The target is an AsnC-type helix-turn-helix domain protein from Bacteroidota. Its binding site combines a helix, neighbouring strands and loops, offering greasy side chains alongside polar groups and exposed backbone. The binder is a helical miniprotein of 65 residues. All structures and outcomes here are computed predictions, and none has been measured.

Target sequence: MDTLDKTDLQILRTLQENARLTTKELAARVSLSSTPVFERLKRLESGGYIKKYIAVLDAEKLNQGFVVFCSVKLRRLNRDIAAEFTRMIQGIPEVTECYNISGSYDYLLKIHAPNMKYYQEFILNVLGTIDSLGSLESTFVMDEVKHEYGIHI

Starting binder: SEEAFRKQLLQYFAFSYVTKYMFEGGLTEEQIYQKVYDKLKAEGRKFNEQQLKDFVHEFYQMLKQ

Modelled complex:
Amino acid sequence: MDTLDKTDLQILRTLQENARLTTKELAARVSLSSTPVFERLKRLESGGYIKKYIAVLDAEKLNQGFVVFCSVKLRRLNRDIAAEFTRMIQGIPEVTECYNISGSYDYLLKIHAPNMKYYQEFILNVLGTIDSLGSLESTFVMDEVKHEYGIHI
Amino acid sequence: SEEAFRKQLLQYFAFSYVTKYMFEGGLTEEQIYQKVYDKLKAEGRKFNEQQLKDFVHEFYQMLKQ
């Protein structure tokens, strides 16, 4: 399916707000019966427009509210070093996002921790052991002003 | 409090910059202190110099290991 129609988009918008709706409830919201909605939903899932369903958690209530963006410069940028770094990052659960970026640094990481002391030890004992690291700069989140979990469609 | 908030902010700056300069290597603790001091002054930040020295020393010793 190369393009989405208006009903497909309405389904996606609705699910971004509440993915726990039954097929019947979703059908009512988009003015269709359950069968065509179920078929559209399966196509959206199989087509990769819906990648997965997850719960959005309150990090602060779960003692994971200390957020740091960490900018990383590799000691040398080549294919082997980048591959090793990205492989190692995949195994580090505190890092919830990692982006290869343009600019002065090579990667931007988002890290969740319970507090500053934990983060200091994480830098020393986890990131500090990665041989490919050349430079590291921490940017501490003082307040989350806006964080949209859906996308505008 | 206002003083506690400013100290926490200074801790964050100190940790960030000490970490950066330590990973880049080649600097003594005193050289790192001076670079952090100069950077904070260039940004127009006001801070307690003794608190900065204490944070730089603490983080330098921690990361040196």

The binder faces the site mainly with its first helix, with some help from its third. Every swap is in the binder, and every residue named from Phe66 upward is the target's. Each mutant is built from, and compared with, the best design so far, called the working design.

Would p.Phe23Tyr make the binder better? Probably not; predicted binding looks about the same. In the first helix, Phe23 lies against the target's Gly128, Leu133 and Leu136. Tyrosine keeps the leucines and trades Gly128 for Gly134 and Ser135, while binder Lys20 gains a salt bridge to Glu137. The added hydroxyl seems to be tolerated without offering much, and the starting binder remains the working design.

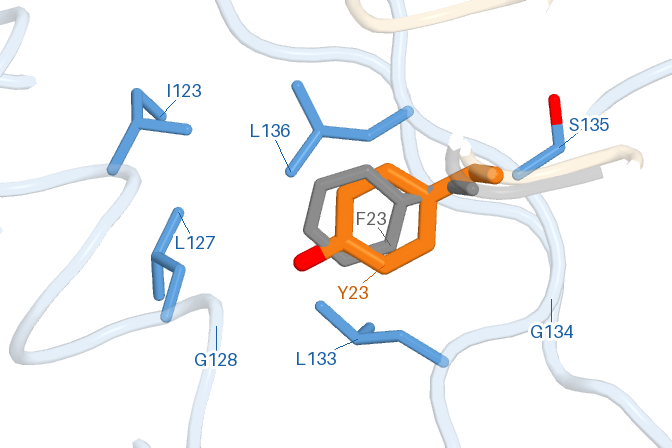
p.Phe23Tyr near target Gly128 and Leu133 to Leu136, with the old side chain gray, the new one orange and target residues blue. Only one of the repeated predictions is pictured each time, with dashes for its possible hydrogen bonds; a bond that most other predictions lack is treated as absent in the text.

Is p.Leu9Phe + p.Glu24Leu + p.Leu63Ala an upgrade for binding? No, it is a predicted downgrade and is dropped. Phe9 meets target Met142 as leucine did. In the third helix, Ala63 exchanges faint contact with Ile123 and Leu124 for a backbone hydrogen bond to Gln120. Leu24 stays beside Ser135 but cannot keep glutamate's hydrogen bond, and binder Lys20 loses its bonds to Tyr105 and Leu136. These polar losses may outweigh the gains, though no single swap can be blamed.

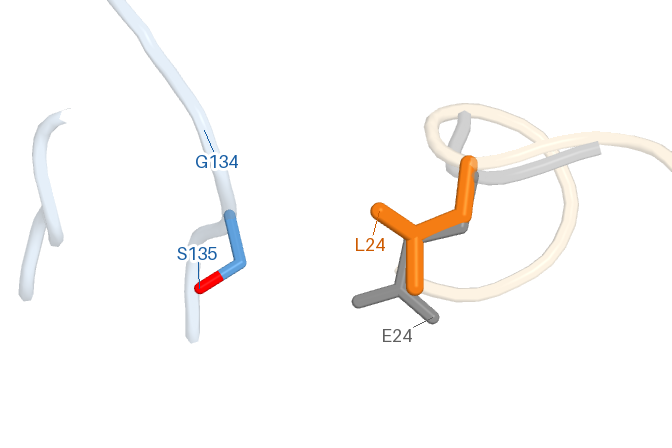
p.Glu24Leu beside target Gly134 and Ser135, with the old binder laid onto the new pose.

Is binding impaired by p.Phe15Ala? Yes, the model predicts so, and the phenylalanine stays. From the middle of the first helix, its ring covers Met116, Tyr119, Gln120 and Ile123 on the target's helix. Alanine reaches only Met116 and Phe140. New hydrogen bonds, from binder Tyr17 to Glu137 and from Thr19 to Gln120, apparently cannot make up for the lost hydrophobic cover.

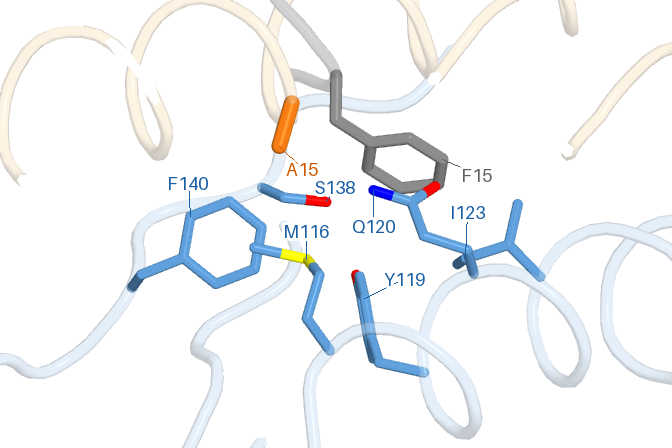
p.Phe15Ala among target Met116, Tyr119, Gln120, Ile123 and Phe140.

Is predicted binding lower or higher after p.Phe5Tyr + p.Leu9Val + p.Phe13His? Lower, so the mutant is set aside. Early in the first helix, Tyr5 keeps the contact with target Met142, but the shorter Val9 only grazes it. Position 13 has no lasting target contact with either side chain. Thinner cover of the greasy methionine is a plausible cause, although the swaps are not separated.

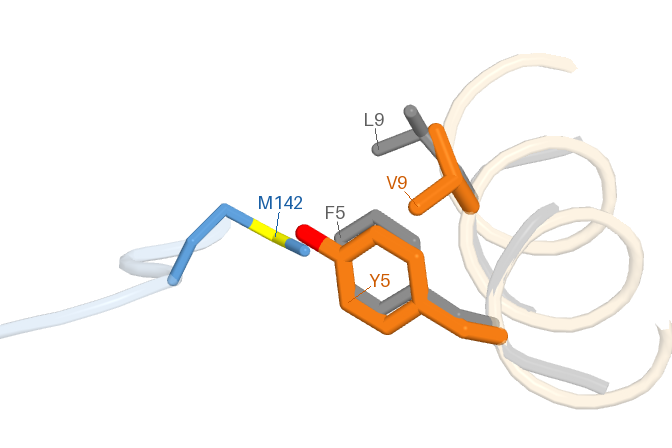
p.Phe5Tyr and p.Leu9Val beside target Met142.

In the model, does p.Lys20Arg tighten or loosen the complex? It loosens it, and lysine is retained. Binder Lys20 hydrogen-bonds to Tyr105, rests against Glu137 and makes a backbone-to-backbone bond with Leu136. Arginine keeps the backbone bond and adds a salt bridge to Glu137, but loses the bond to Tyr105. This suggests that placing a compact amine correctly matters more here than pairing charges.

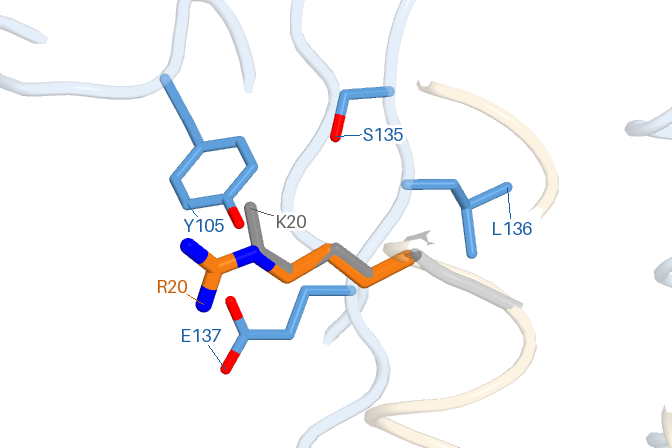
p.Lys20Arg with target Tyr105, Ser135, Leu136 and Glu137.

How does predicted affinity change with p.Ser16Leu? It falls sharply, and the swap is rejected. Binder Ser16 sits against a target strand and hydrogen-bonds to the backbone of Ser138. With leucine, the model finds no reliable placement for the binder. Leucine lacks the hydroxyl and probably needs more room than this close approach allows.

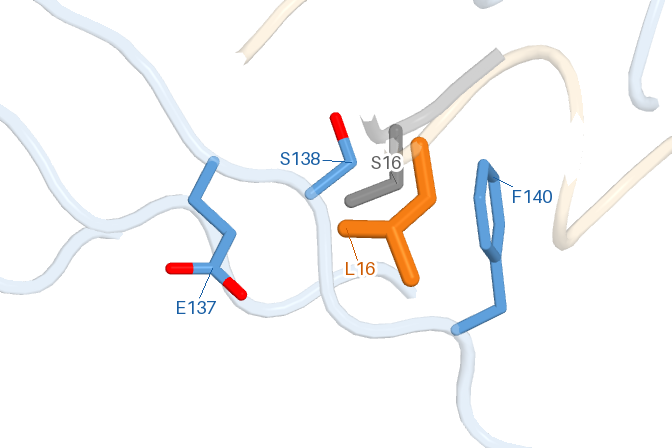
p.Ser16Leu near target Glu137, Ser138 and Phe140.

Would p.Phe23Val make the binder better? Probably, yes; predicted binding improves, and this becomes the working design. Valine gives up the ring's contacts with Gly128 and Leu136 and settles against Leu133, Gly134 and Ser135. Binder Lys20 also gains a hydrogen bond to Ser135. Tyrosine reached the same target residues without benefit, so the advantage may lie in valine's smaller size, which could let the helix seat more comfortably.

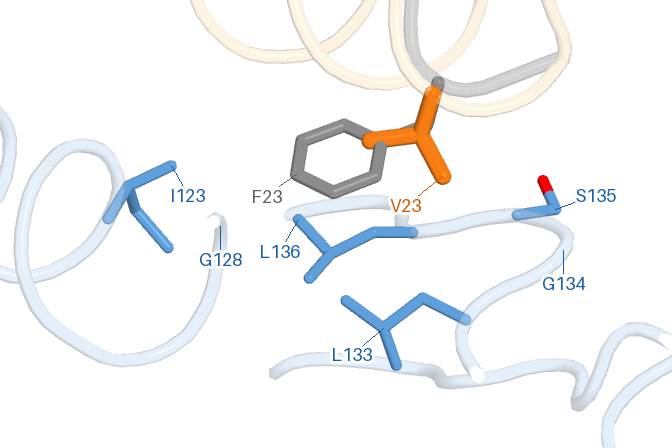
p.Phe23Val near target Gly128 and Leu133 to Leu136.

Is p.Met62Phe an upgrade over the working design? Yes, it is a predicted upgrade, and it is carried forward with Val23. Near the end of the binder's third helix, methionine touches only Gln120. Phenylalanine keeps that contact and extends to Glu121 and Leu124. Its broad, rigid ring likely buries more of the target's helix, including the hydrophobic leucine.

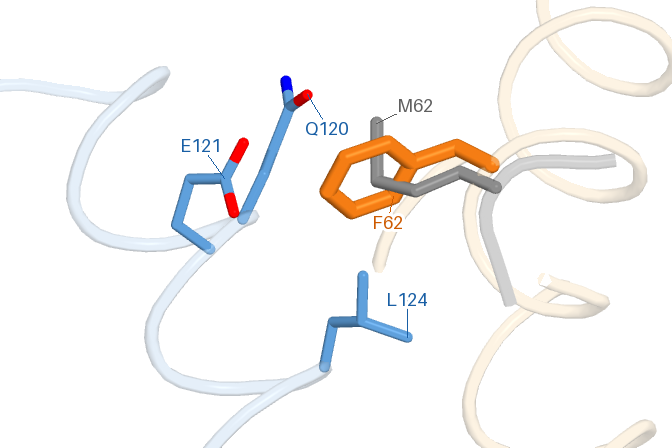
p.Met62Phe against target Gln120, Glu121 and Leu124.

Is binding impaired by p.Ser16Pro + p.Lys20Leu + p.Glu24Asp? Yes, severely in the prediction, and the mutant is discarded. The original residues hydrogen-bond to target Ser138, Tyr105 and Ser135, whereas the mutant cannot be placed with any certainty. Proline tends to disrupt a helix, leucine has no amine to donate a bond, and aspartate has less reach than glutamate. Any or all of these could be responsible.

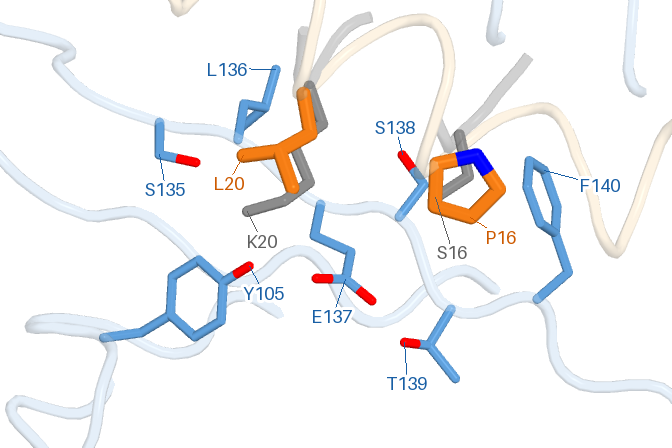
p.Ser16Pro and p.Lys20Leu near target Tyr105 and Ser135 to Phe140, with the mutant laid onto the earlier design's pose.

Is predicted binding lower or higher after p.Thr19Ser? Neither; it is essentially the same, and threonine stays. In the first helix, Thr19 leans on target Leu136. Serine, a methyl group smaller, only brushes Leu136 and Ile123. Binder Lys20 and Val23 pick up contact with Leu136, which may offset the loss.

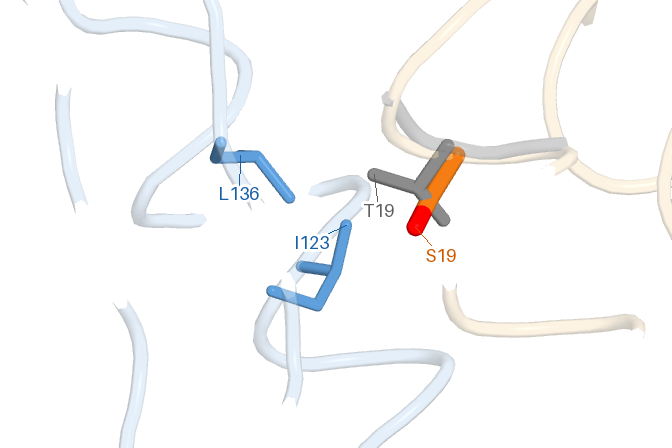
p.Thr19Ser beside target Ile123 and Leu136.

Does p.Leu9Ile + p.Tyr12Asn + p.Phe15Thr tighten or loosen the modelled complex? It loosens it greatly and is not kept. In the working design, Leu9 meets Met142, Tyr12 spans Phe66, Met116, Phe140 and Met142, and Phe15 covers the target's helix. The mutant has no dependable bound arrangement. Replacing both rings with small polar groups probably strips the interface of its hydrophobic centre, though each swap's share is unknown.

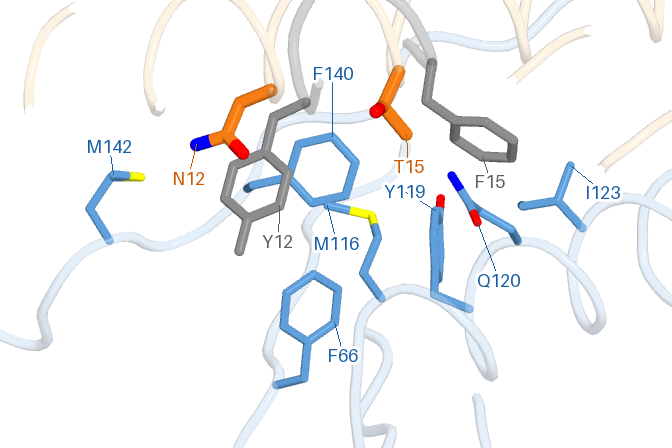
p.Phe15Thr and p.Tyr12Asn among target Phe66, Met116, Tyr119, Ile123, Phe140 and Met142.

What happens to predicted affinity with p.Gln11Met? It holds steady, so the working design is unchanged. Binder Gln11 skims Met116 and Gln120 from the first helix, while methionine makes fuller contact with Met116. The two greasy side chains suit each other, but the extra contact appears too peripheral to matter.

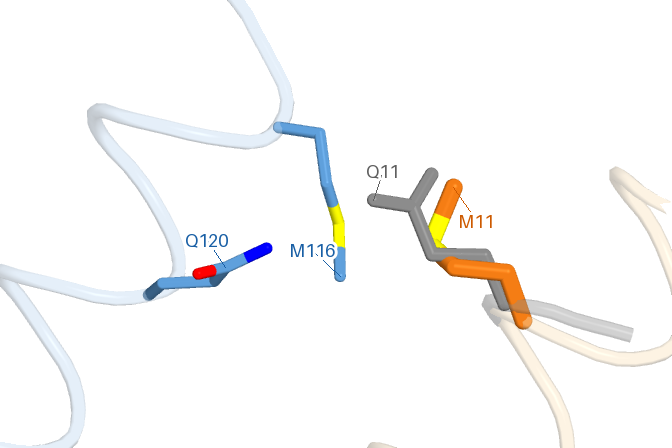
p.Gln11Met near target Met116 and Gln120.

Would p.Ser16Phe make the binder better? Probably not; predicted binding looks far worse, and serine remains. The hydroxyl that bonds to the backbone of target Ser138 is gone, and the model cannot settle on a complex. As with leucine, crowding and the missing hydrogen bond are both plausible causes, and these swaps cannot tell them apart.

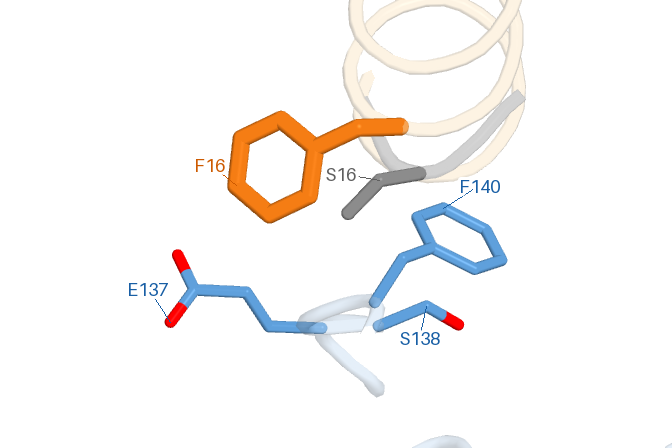
p.Ser16Phe near target Glu137, Ser138 and Phe140.

Is p.Tyr12Asn + p.Phe15Ile + p.Phe62Ile an upgrade for binding? No, it is a large predicted downgrade and is dropped. The swaps remove the binder's rings from the patch around Phe66 and Phe140 and from the helix running from Met116 to Leu124. No trustworthy placement emerges. Isoleucine is still hydrophobic, but it may lack the reach of a ring, or the loss of Tyr12 may be enough by itself.

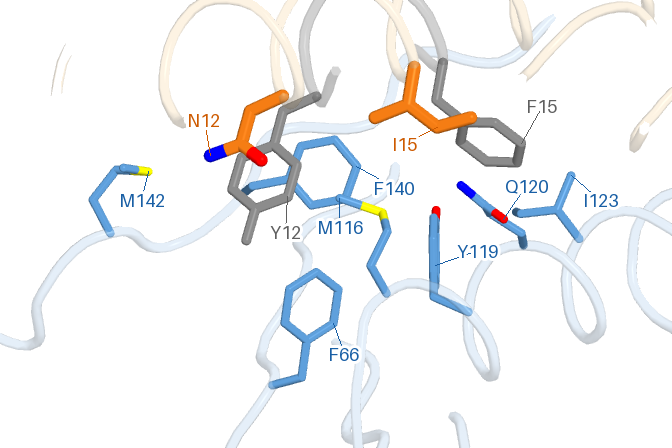
p.Phe15Ile and p.Tyr12Asn among target Phe66, Met116, Tyr119, Ile123, Phe140 and Met142.

Is binding impaired by p.Tyr12Gln + p.Glu24Gln + p.Phe62Leu? Yes, heavily according to the model, and the working design stands. The binder's Phe15 is intact this time, yet the docking is again uncertain. Gln24 could in principle still bond to Ser135, and Leu62 remains greasy, whereas Gln12 is a poor match for Phe66, Phe140 and the nearby methionines. Suspicion therefore falls on losing Tyr12, although it is never swapped alone.

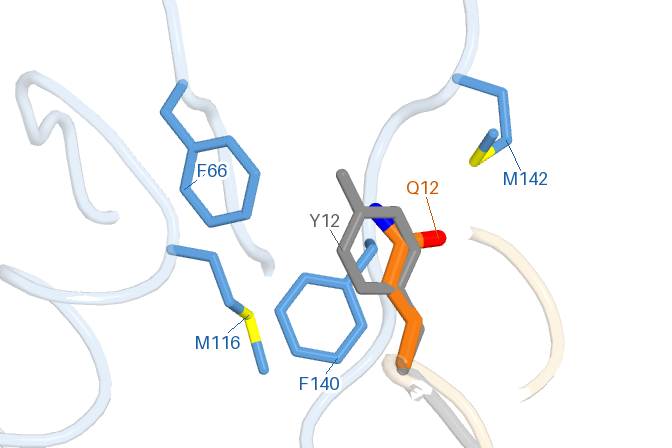
p.Tyr12Gln among target Phe66, Met116, Phe140 and Met142.

Is predicted binding lower or higher after p.Gln8Arg? Neither; it is about level, and glutamine is kept. Both side chains make only glancing contact with target Met142 from early in the first helix. The new positive charge finds no partner on the target, which may be why it changes so little.

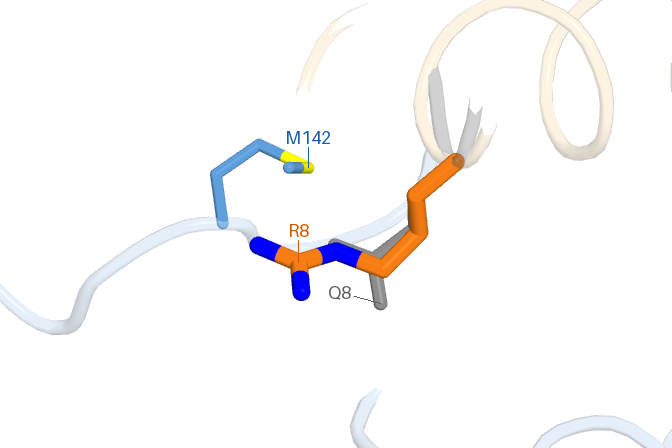
p.Gln8Arg near target Met142.

In the model, does p.Phe5Arg + p.Gln11Met + p.Tyr17Phe tighten or loosen the complex? It tightens it, and all three swaps enter the working design. Arg5 has less contact with target Met142 than phenylalanine had, Met11 rests on Met116, and Phe17 lies against Glu137, which tyrosine only grazed. Since p.Gln11Met alone was neutral, the gain presumably involves one of the other swaps or the combination. The contacts do not settle which.

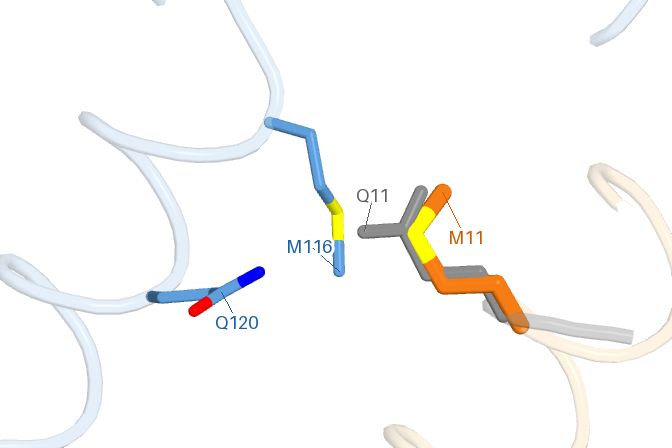
p.Gln11Met, one of this mutant's swaps, near target Met116 and Gln120.

How does predicted affinity change with p.Met11Glu? It stays about where it is, so methionine remains. Glutamate gives up the close contact with target Met116 and only skims it and Gln120, much as glutamine did. Binder position 11 appears to accept polar, greasy and charged side chains alike.

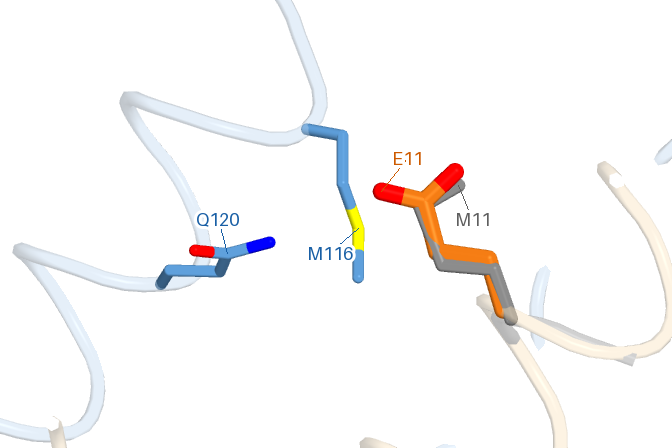
p.Met11Glu near target Met116 and Gln120.

The best design overall carries p.Phe5Arg + p.Gln11Met + p.Tyr17Phe + p.Phe23Val + p.Met62Phe. It is predicted to bind far better than the starting binder, and its interface is modelled with confidence.

Final binder: SEEARRKQLLMYFAFSFVTKYMVEGGLTEEQIYQKVYDKLKAEGRKFNEQQLKDFVHEFYQFLKQ

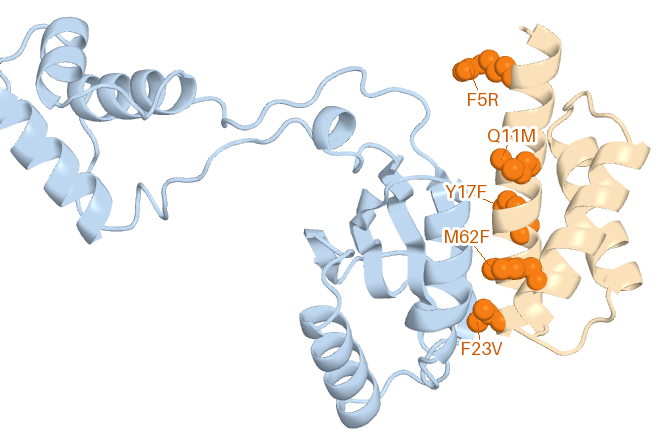
The whole final complex, with the target pale blue, the binder pale orange and the side chains that differ from the start as orange spheres.

For this target, the predictions favor an aromatic centre beside a row of well-placed polar groups. Binder Phe15 covers the target's helix from Met116 to Ile123, and Tyr12 spans Phe66, Met116, Phe140 and Met142, though the case for Tyr12 rests on combined swaps. Along the target's strand, they favor a small hydroxyl-bearing serine at binder position 16 for the Ser138 backbone, and lysine at 20 for Tyr105 and Ser135. Glu24 bonding to Ser135 and Leu9 against Met142 look worth keeping, on less direct evidence.

Around that centre, the predictions favor a compact valine at binder position 23 against the target's Leu133 to Ser135, and a phenylalanine at 62 reaching Leu124. Arg5 and Phe17 are supported only as part of a group, while positions 8, 11 and 19 tolerate the swaps tried. The things to avoid are bulk at 16, arginine at 20, small or polar replacements for the central rings, and the assumption that an extra contact or salt bridge must raise predicted affinity.